Scientist: The surface this binder covers is mostly helical, with a charged stretch between two hydrophobic patches. It belongs to a bacterial hemerythrin-like domain-containing protein.

The target is: MGKIIWSSAYSVQSAFIDHQHQILVGIVNDFNQAIARGEGMKTAYSILNRLIQYAEQHFRDEEKLMEIARYPAEQLQAHIREHEKLTEDIFRHGENWHSYGKEALPEIGRFLKEWLLDHILTSDMKYSKYVANVDDAFLSVR

The starting 65-residue minibinder is: SEQANVEDEIRFIPYILNRLKAEGASEEERAAKARYLTREAIAYLPRKRRFLRRLSRFNREYGLQ

Predicted complex (target, then binder):
Amino acid sequence: MGKIIWSSAYSVQSAFIDHQHQILVGIVNDFNQAIARGEGMKTAYSILNRLIQYAEQHFRDEEKLMEIARYPAEQLQAHIREHEKLTEDIFRHGENWHSYGKEALPEIGRFLKEWLLDHILTSDMKYSKYVANVDDAFLSVR
Amino acid sequence: SEQANVEDEIRFIPYILNRLKAEGASEEERAAKARYLTREAIAYLPRKRRFLRRLSRFNREYGLQ
Repeated sequence: MGKIIWSSAYSVQSAFIDHQHQILVGIVNDFNQAIARGEGMKTAYSILNRLIQYAEQHFRDEEKLMEIARYPAEQLQAHIREHEKLTEDIFRHGENWHSYGKEALPEIGRFLKEWLLDHILTSDMKYSKYVANVDDAFLSVR
Repeated sequence: SEQANVEDEIRFIPYILNRLKAEGASEEERAAKARYLTREAIAYLPRKRRFLRRLSRFNREYGLQ
């Protein structure tokens, strides 16, 4: 399972959100590198905890930015529901490793990569045309 | 605190309403938007509480101590 390399193809046209997505990519890469290096369960758990916390803040920032950008309300509600599902999926996968030990770690790593990239490349791309040029407004009120 | 959390979630609303006023939106349109945005901001608070409880349980049960 290779390292995620950031590409302009992942851009959603908000420098603020793109930066947050790059941080998420870095955390997922840290998790998979820890597994590849044979680091223990405590290290893997610490990185997963960091991912969960950052993702929740990122999701809420994204939702507010989408409101400021005038993203249509019905599509925004669908996106919010997706964020809630993604958050629960991470918790459930983390709990599975507790049940199955370190043998589950590679599968969690594959899930995290797919989780992140699929959300960005499908759901987040839908808002990209709305969010161009709203970073300054968002930053002034967040 | 709950007060600070509420303020964080509603801080963006006056910006949006002032922009709509400057664009010529009617008082009725701005009032409807205010109600929508306020409802959505408040709806995040129980979601955040659920997340924090879920995270606390996850941390306690899976040994980040």

Colleague: Two binder helices lie across that surface. All structures and outcomes here are predictions, with no measurements behind them.

Scientist: The binder's Glu9, in helix 1, forms salt bridges with target Arg60 and Lys64. Does p.Glu9Arg improve on the parent sequence, meaning the best design so far?

Colleague: No, predicted binding declines. Arginine hydrogen-bonds to Arg60's backbone and rests against Lys64, but both bridges disappear. Those positive residues probably want a negative partner.

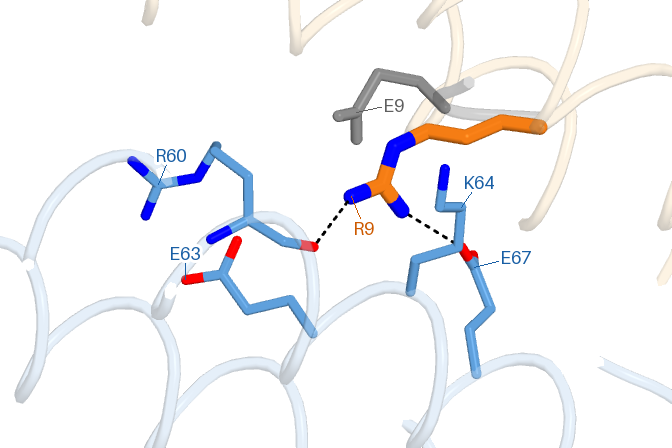
The p.Glu9Arg site, old binder overlaid on the new pose, with the old side chain gray, the new orange, and target Arg60 and Lys64 blue. Each close-up shows one of several predicted models, with close polar atoms joined by dashes; a bond that most other predictions lack is treated as absent in the text.

Scientist: In helix 1, Arg11 touches target Val141 and Arg142, while Glu23 pairs with target Arg70. How would you characterise p.Arg11Glu with p.Glu23Tyr?

Colleague: Modelled binding is impaired. Neither replacement finds a lasting contact, and either could be responsible.

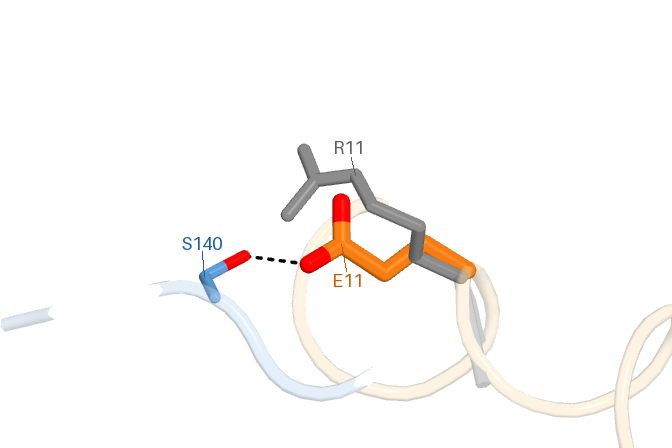
Mutation p.Arg11Glu near target Ser140, old binder overlaid on the new pose.

Scientist: Binder Tyr15 lies against target Ala137 and Val141. What comes of p.Tyr15Met?

Colleague: A reduction in predicted binding. Methionine meets target Phe138 instead, suggesting that a broad ring covers the original patch better than a flexible chain.

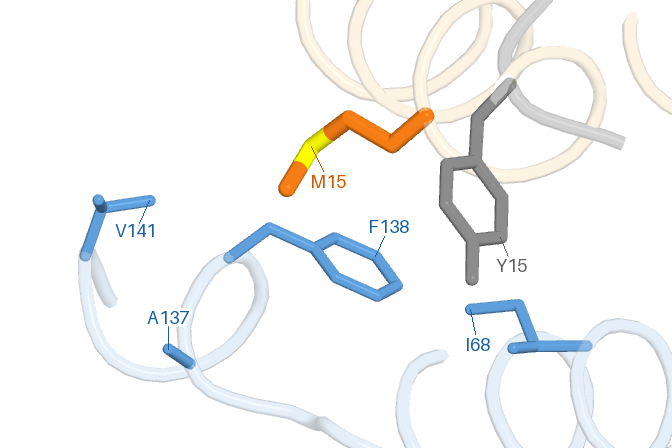
Mutation p.Tyr15Met among target Ile68, Ala137, Phe138 and Val141.

Scientist: Back at binder Glu9 and its two salt bridges, does p.Glu9Gln make the design less sticky?

Colleague: Yes, less sticky in the model. Glutamine touches and hydrogen-bonds to target Arg60, but forms no salt bridge. Being similar in size to glutamate, it points to charge as what matters.

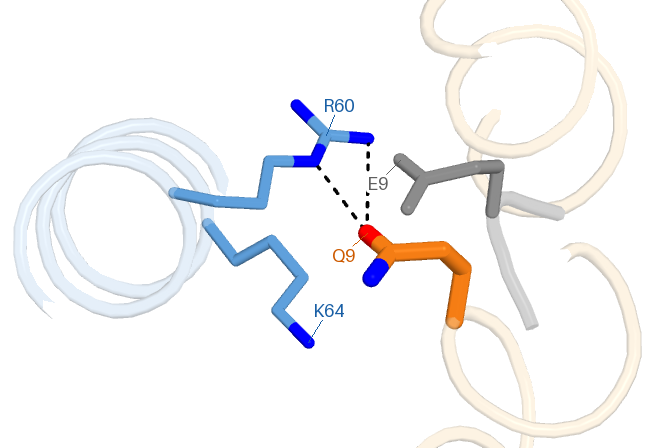
Mutation p.Glu9Gln beside target Arg60 and Lys64.

Scientist: In helix 2, Tyr44 hydrogen-bonds to target Glu56 and leans on Arg60, while Tyr62 touches target Glu95 and His98. Is the binder improved by p.Tyr44Gln with p.Tyr62Leu?

Colleague: It appears not; computed binding worsens. Glutamine only grazes Arg60, and leucine sits against target Tyr45 and His98. Losing either ring might explain it.

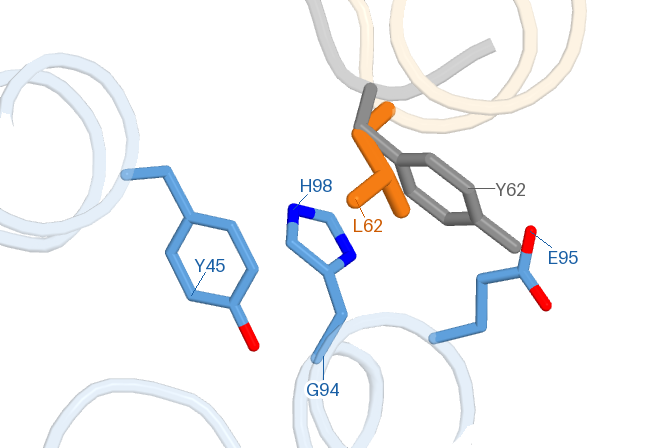
Mutation p.Tyr62Leu with target Tyr45, Glu95 and His98.

Scientist: Binder Glu23 pairs with target Arg70, binder Leu37 brushes target Glu67, and binder Phe58 nestles among target Tyr45, Phe91, Gly94 and Glu95. Are p.Glu23Arg, p.Leu37Lys and p.Phe58Ser together harmful or helpful?

Colleague: Very harmful, by prediction. Serine keeps only Phe91, arginine brings positive charge beside Arg70, and lysine still just brushes Glu67. Lost packing and repulsion plausibly both contribute.

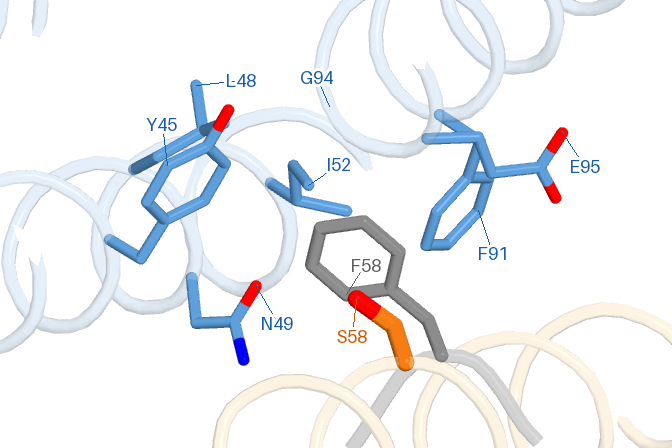
Mutation p.Phe58Ser among target Tyr45, Phe91, Gly94 and Glu95.

Scientist: Besides Glu9's bridges, the binder has Phe12 against target Ile68 and Tyr36 hydrogen-bonded to target Glu67. Does combining p.Glu9Lys, p.Phe12Tyr and p.Tyr36Leu improve on the parent sequence?

Colleague: No, predicted binding declines sharply. Tyrosine touches target Lys64 and Ile68, but lysine scarcely reaches Lys64 and leucine has no stable partner. The charge reversal is a likely contributor, though it isn't isolated here.

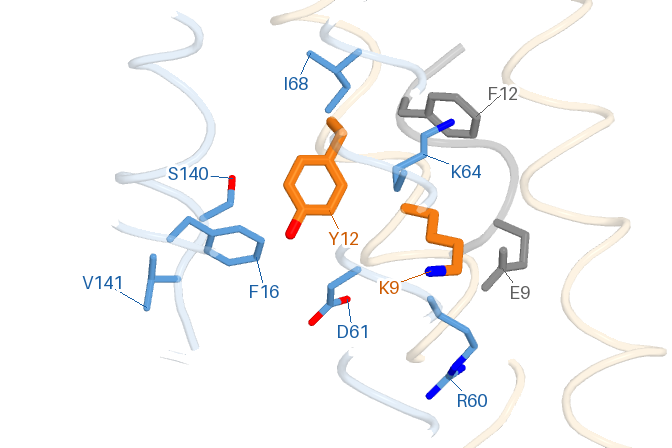
Mutations p.Phe12Tyr and p.Glu9Lys near target Arg60, Lys64 and Ile68.

Scientist: Binder Tyr62 rests on target Glu95 and His98. How would you describe p.Tyr62Phe alone?

Colleague: Improved binding in the model, so this becomes the parent sequence. Phenylalanine keeps both contacts and adds target Tyr45 and Gly94, while binder Gly63's backbone hydrogen-bonds to target Lys42. Without its hydroxyl, the ring may settle more snugly.

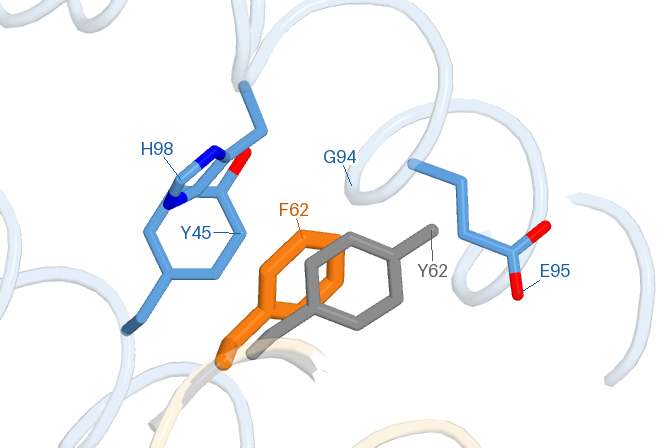
Mutation p.Tyr62Phe among target Tyr45, Gly94, Glu95 and His98.

Scientist: In helix 1, Pro14 and Asn18 lack steady contacts, and Tyr15 covers target Ala137 and Val141. What's the outcome of p.Pro14Ile, p.Tyr15Phe and p.Asn18Arg?

Colleague: A predicted improvement, and all three carry forward. Phenylalanine adds target Ile68, while the other two remain unengaged. Binder Lys33 gains a salt bridge to target Glu67, although binder Arg11 loses its contacts. A less polar ring may suit this patch, and removing proline may steady the helix, but the credit can't be divided.

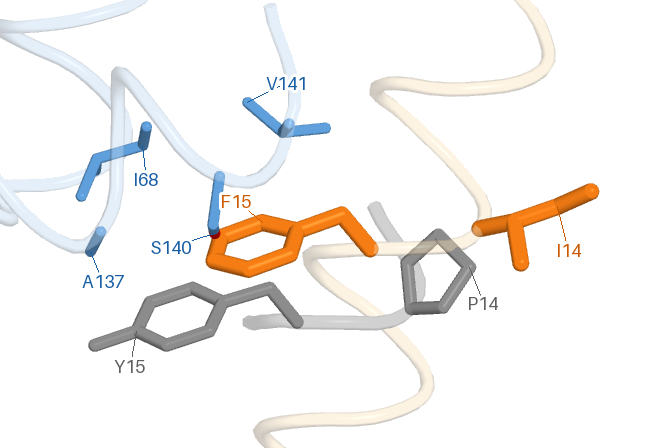
Mutations p.Tyr15Phe and p.Pro14Ile with target Ile68, Ala137 and Val141.

Scientist: Binder Gln3 has no regular partner on the target. Does p.Gln3Arg make the design less sticky?

Colleague: No, it's expected to be about equally sticky, probably because arginine finds no partner either. The parent sequence stays.

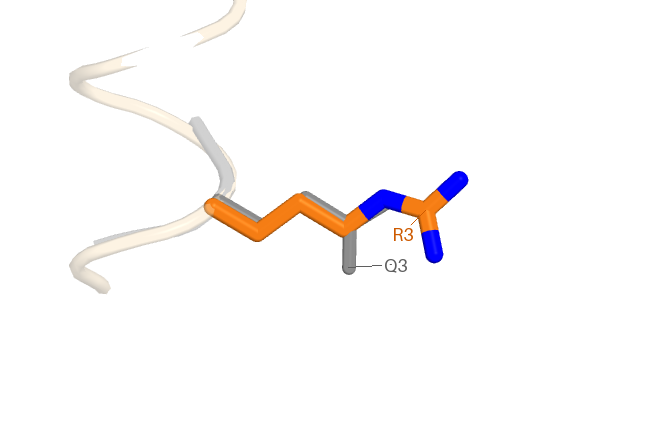
Mutation p.Gln3Arg, with no target residue close enough to draw.

Scientist: Binder Phe15 covers target Ile68, Ala137 and Val141; binder Arg54 bridges to target Glu88 and Glu95 and lies on Phe91. Do p.Phe15Gln and p.Arg54Lys improve things?

Colleague: Apparently not; modelled binding worsens. Glutamine trades its patch for target Phe138, as methionine does, and lysine keeps Glu88 and Phe91 but loses Glu95. Either loss could matter.

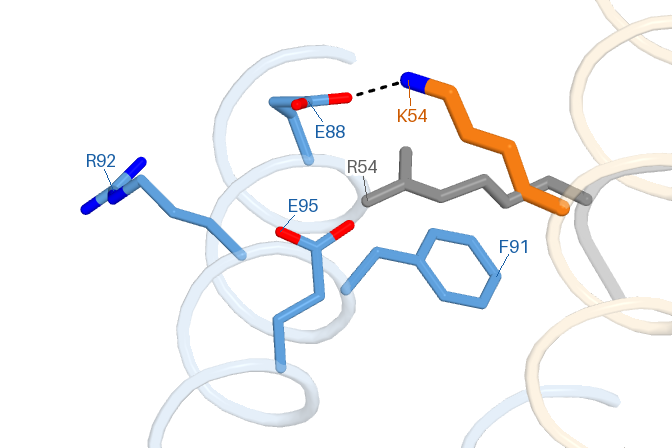
Mutation p.Arg54Lys beside target Glu88, Phe91 and Glu95.

Scientist: Binder Arg47 bridges to target Glu63 and Glu84, close to target Arg60; binder Arg50 currently holds nothing steadily. Does p.Arg47Gln with p.Arg50Thr harm or help?

Colleague: It harms predicted binding greatly. The binder can't be placed reliably, so its new contacts are unknown. Removing two positive charges near those glutamates is a possible cause.

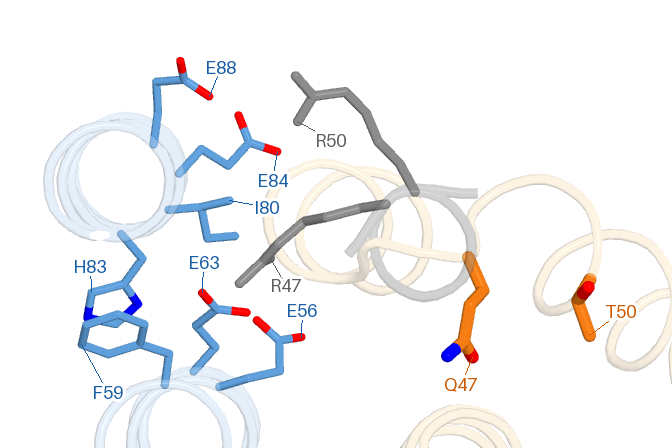
Mutations p.Arg47Gln and p.Arg50Thr overlaid on the earlier design's pose, near target Glu63 and Glu84.

Scientist: In helix 2, Pro46 makes no lasting contact and Asn59 hydrogen-bonds to target Asn49. Does p.Pro46Arg with p.Asn59Gln beat the parent sequence?

Colleague: Yes, computed binding improves, and both are kept. The longer glutamine retains the hydrogen bond and also packs against Asn49. Arginine stays unengaged, but binder Lys48 gains a salt bridge to target Glu56. Better reach, a steadier helix without proline, or both could be responsible.

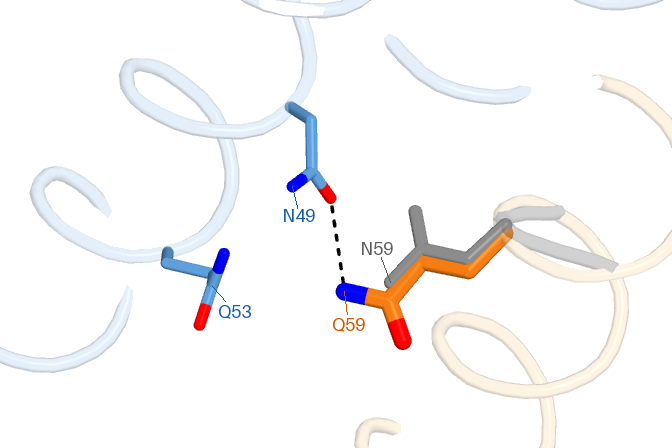
Mutation p.Asn59Gln beside target Asn49 and Gln53.

Scientist: Leu64, in the binder's terminal loop, touches target Lys42, Tyr45 and Asn49. What results from p.Leu64Ile?

Colleague: No meaningful shift in predicted binding, so leucine stays. Isoleucine loses Lys42 but keeps the other two, which seems sufficient.

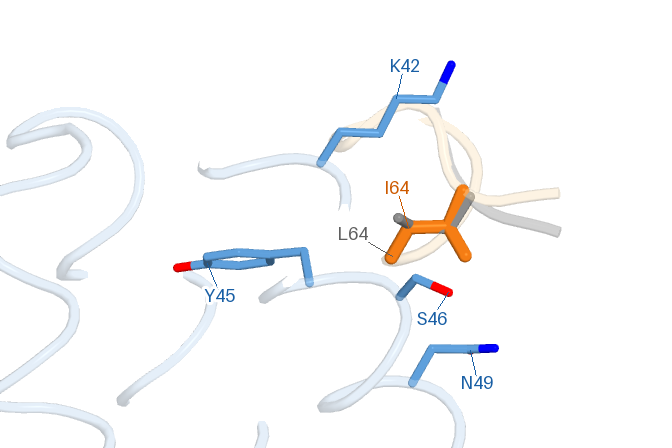
Mutation p.Leu64Ile with target Lys42, Tyr45 and Asn49.

Scientist: Along with that leucine, take binder Tyr44, on target Glu56 and Arg60, and binder Arg54, on target Glu88, Phe91 and Glu95. Do p.Tyr44Asn, p.Arg54Trp and p.Leu64Tyr reduce stickiness?

Colleague: Yes, the design is predicted to be less sticky. Asparagine keeps only Arg60, and tyrosine just grazes target Lys42. Tryptophan lies against target Ile52, Phe91 and Gly94, without the salt bridges. The added packing seemingly can't offset the combined losses.

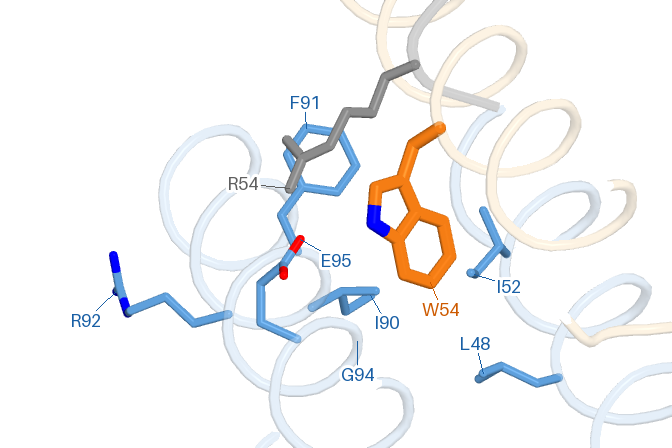
Mutation p.Arg54Trp among target Ile52, Phe91 and Gly94.

Scientist: Binder Leu37 now rests against target Glu67. Is the design improved by p.Leu37Ile?

Colleague: It appears not; modelled binding hardly changes, and leucine remains. Isoleucine makes the same contact, presumably because its size and chemistry are so similar.

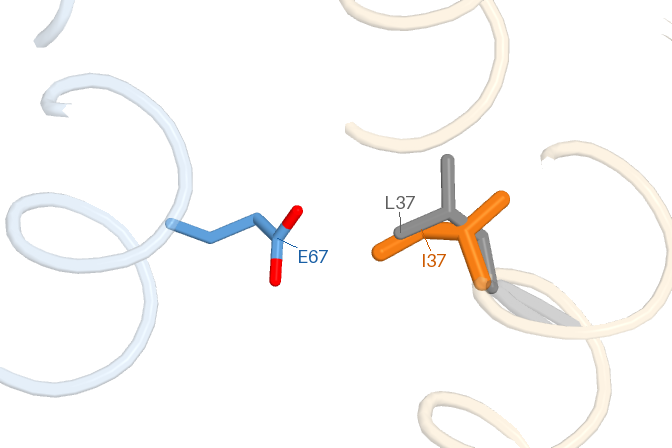
Mutation p.Leu37Ile beside target Glu67.

Scientist: Binder Glu9 still bridges to target Arg60 and Lys64. In this parent sequence, is p.Glu9Arg harmful or helpful?

Colleague: Harmful, the prediction says. Arginine only skims Lys64. Binder Asp8 picks up a bridge to that lysine, apparently too little to replace glutamate's two.

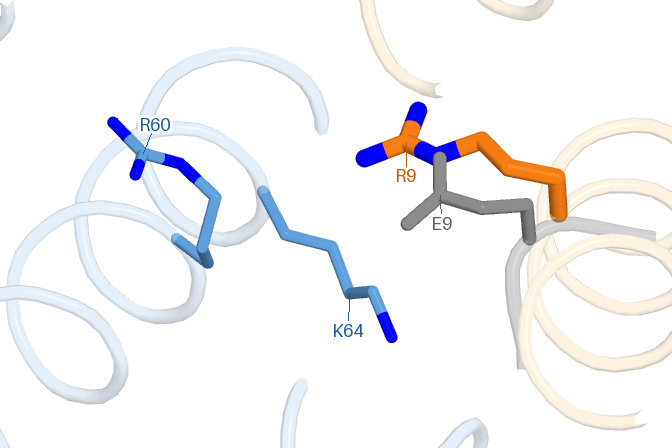
Mutation p.Glu9Arg near target Arg60 and Lys64.

Scientist: Which design comes out best overall?

Colleague: The one carrying p.Pro14Ile, p.Tyr15Phe, p.Asn18Arg, p.Pro46Arg, p.Asn59Gln and p.Tyr62Phe. It is predicted to bind far better than the start, with a confidently modelled interface.

Its sequence is: SEQANVEDEIRFIIFILRRLKAEGASEEERAAKARYLTREAIAYLRRKRRFLRRLSRFQREFGLQ

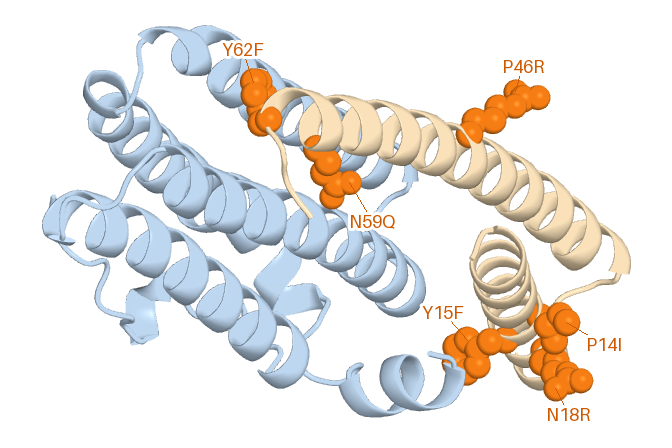
The whole final complex, target pale blue and binder pale orange, with side chains that differ from the start as orange spheres.

Scientist: So what does this target want from a binder?

Colleague: The predictions favor aromatic rings on both hydrophobic patches. Binder Phe12 and Phe15 cover the area around target Ile68, while binder Phe51, Phe58 and Phe62 spread over the region around target Tyr45 and Phe91. Only at position 62 is phenylalanine's advantage over tyrosine isolated.

They also favor complementary charges, most clearly binder Glu9 facing target Arg60 and Lys64. Combined mutations suggest keeping binder Glu23 opposite target Arg70, binder Arg47 and Arg54 opposite the target's glutamates, and the hydrogen-bonding binder residues Tyr44 and Gln59. Replacing helical prolines may help too, and binder positions 3, 37 and 64 tolerate the single swaps tried.

The predictions argue against neutralising or reversing the charge at binder position 9, giving up the ring at 15 and, less certainly, shrinking the aromatics at 44 and 58.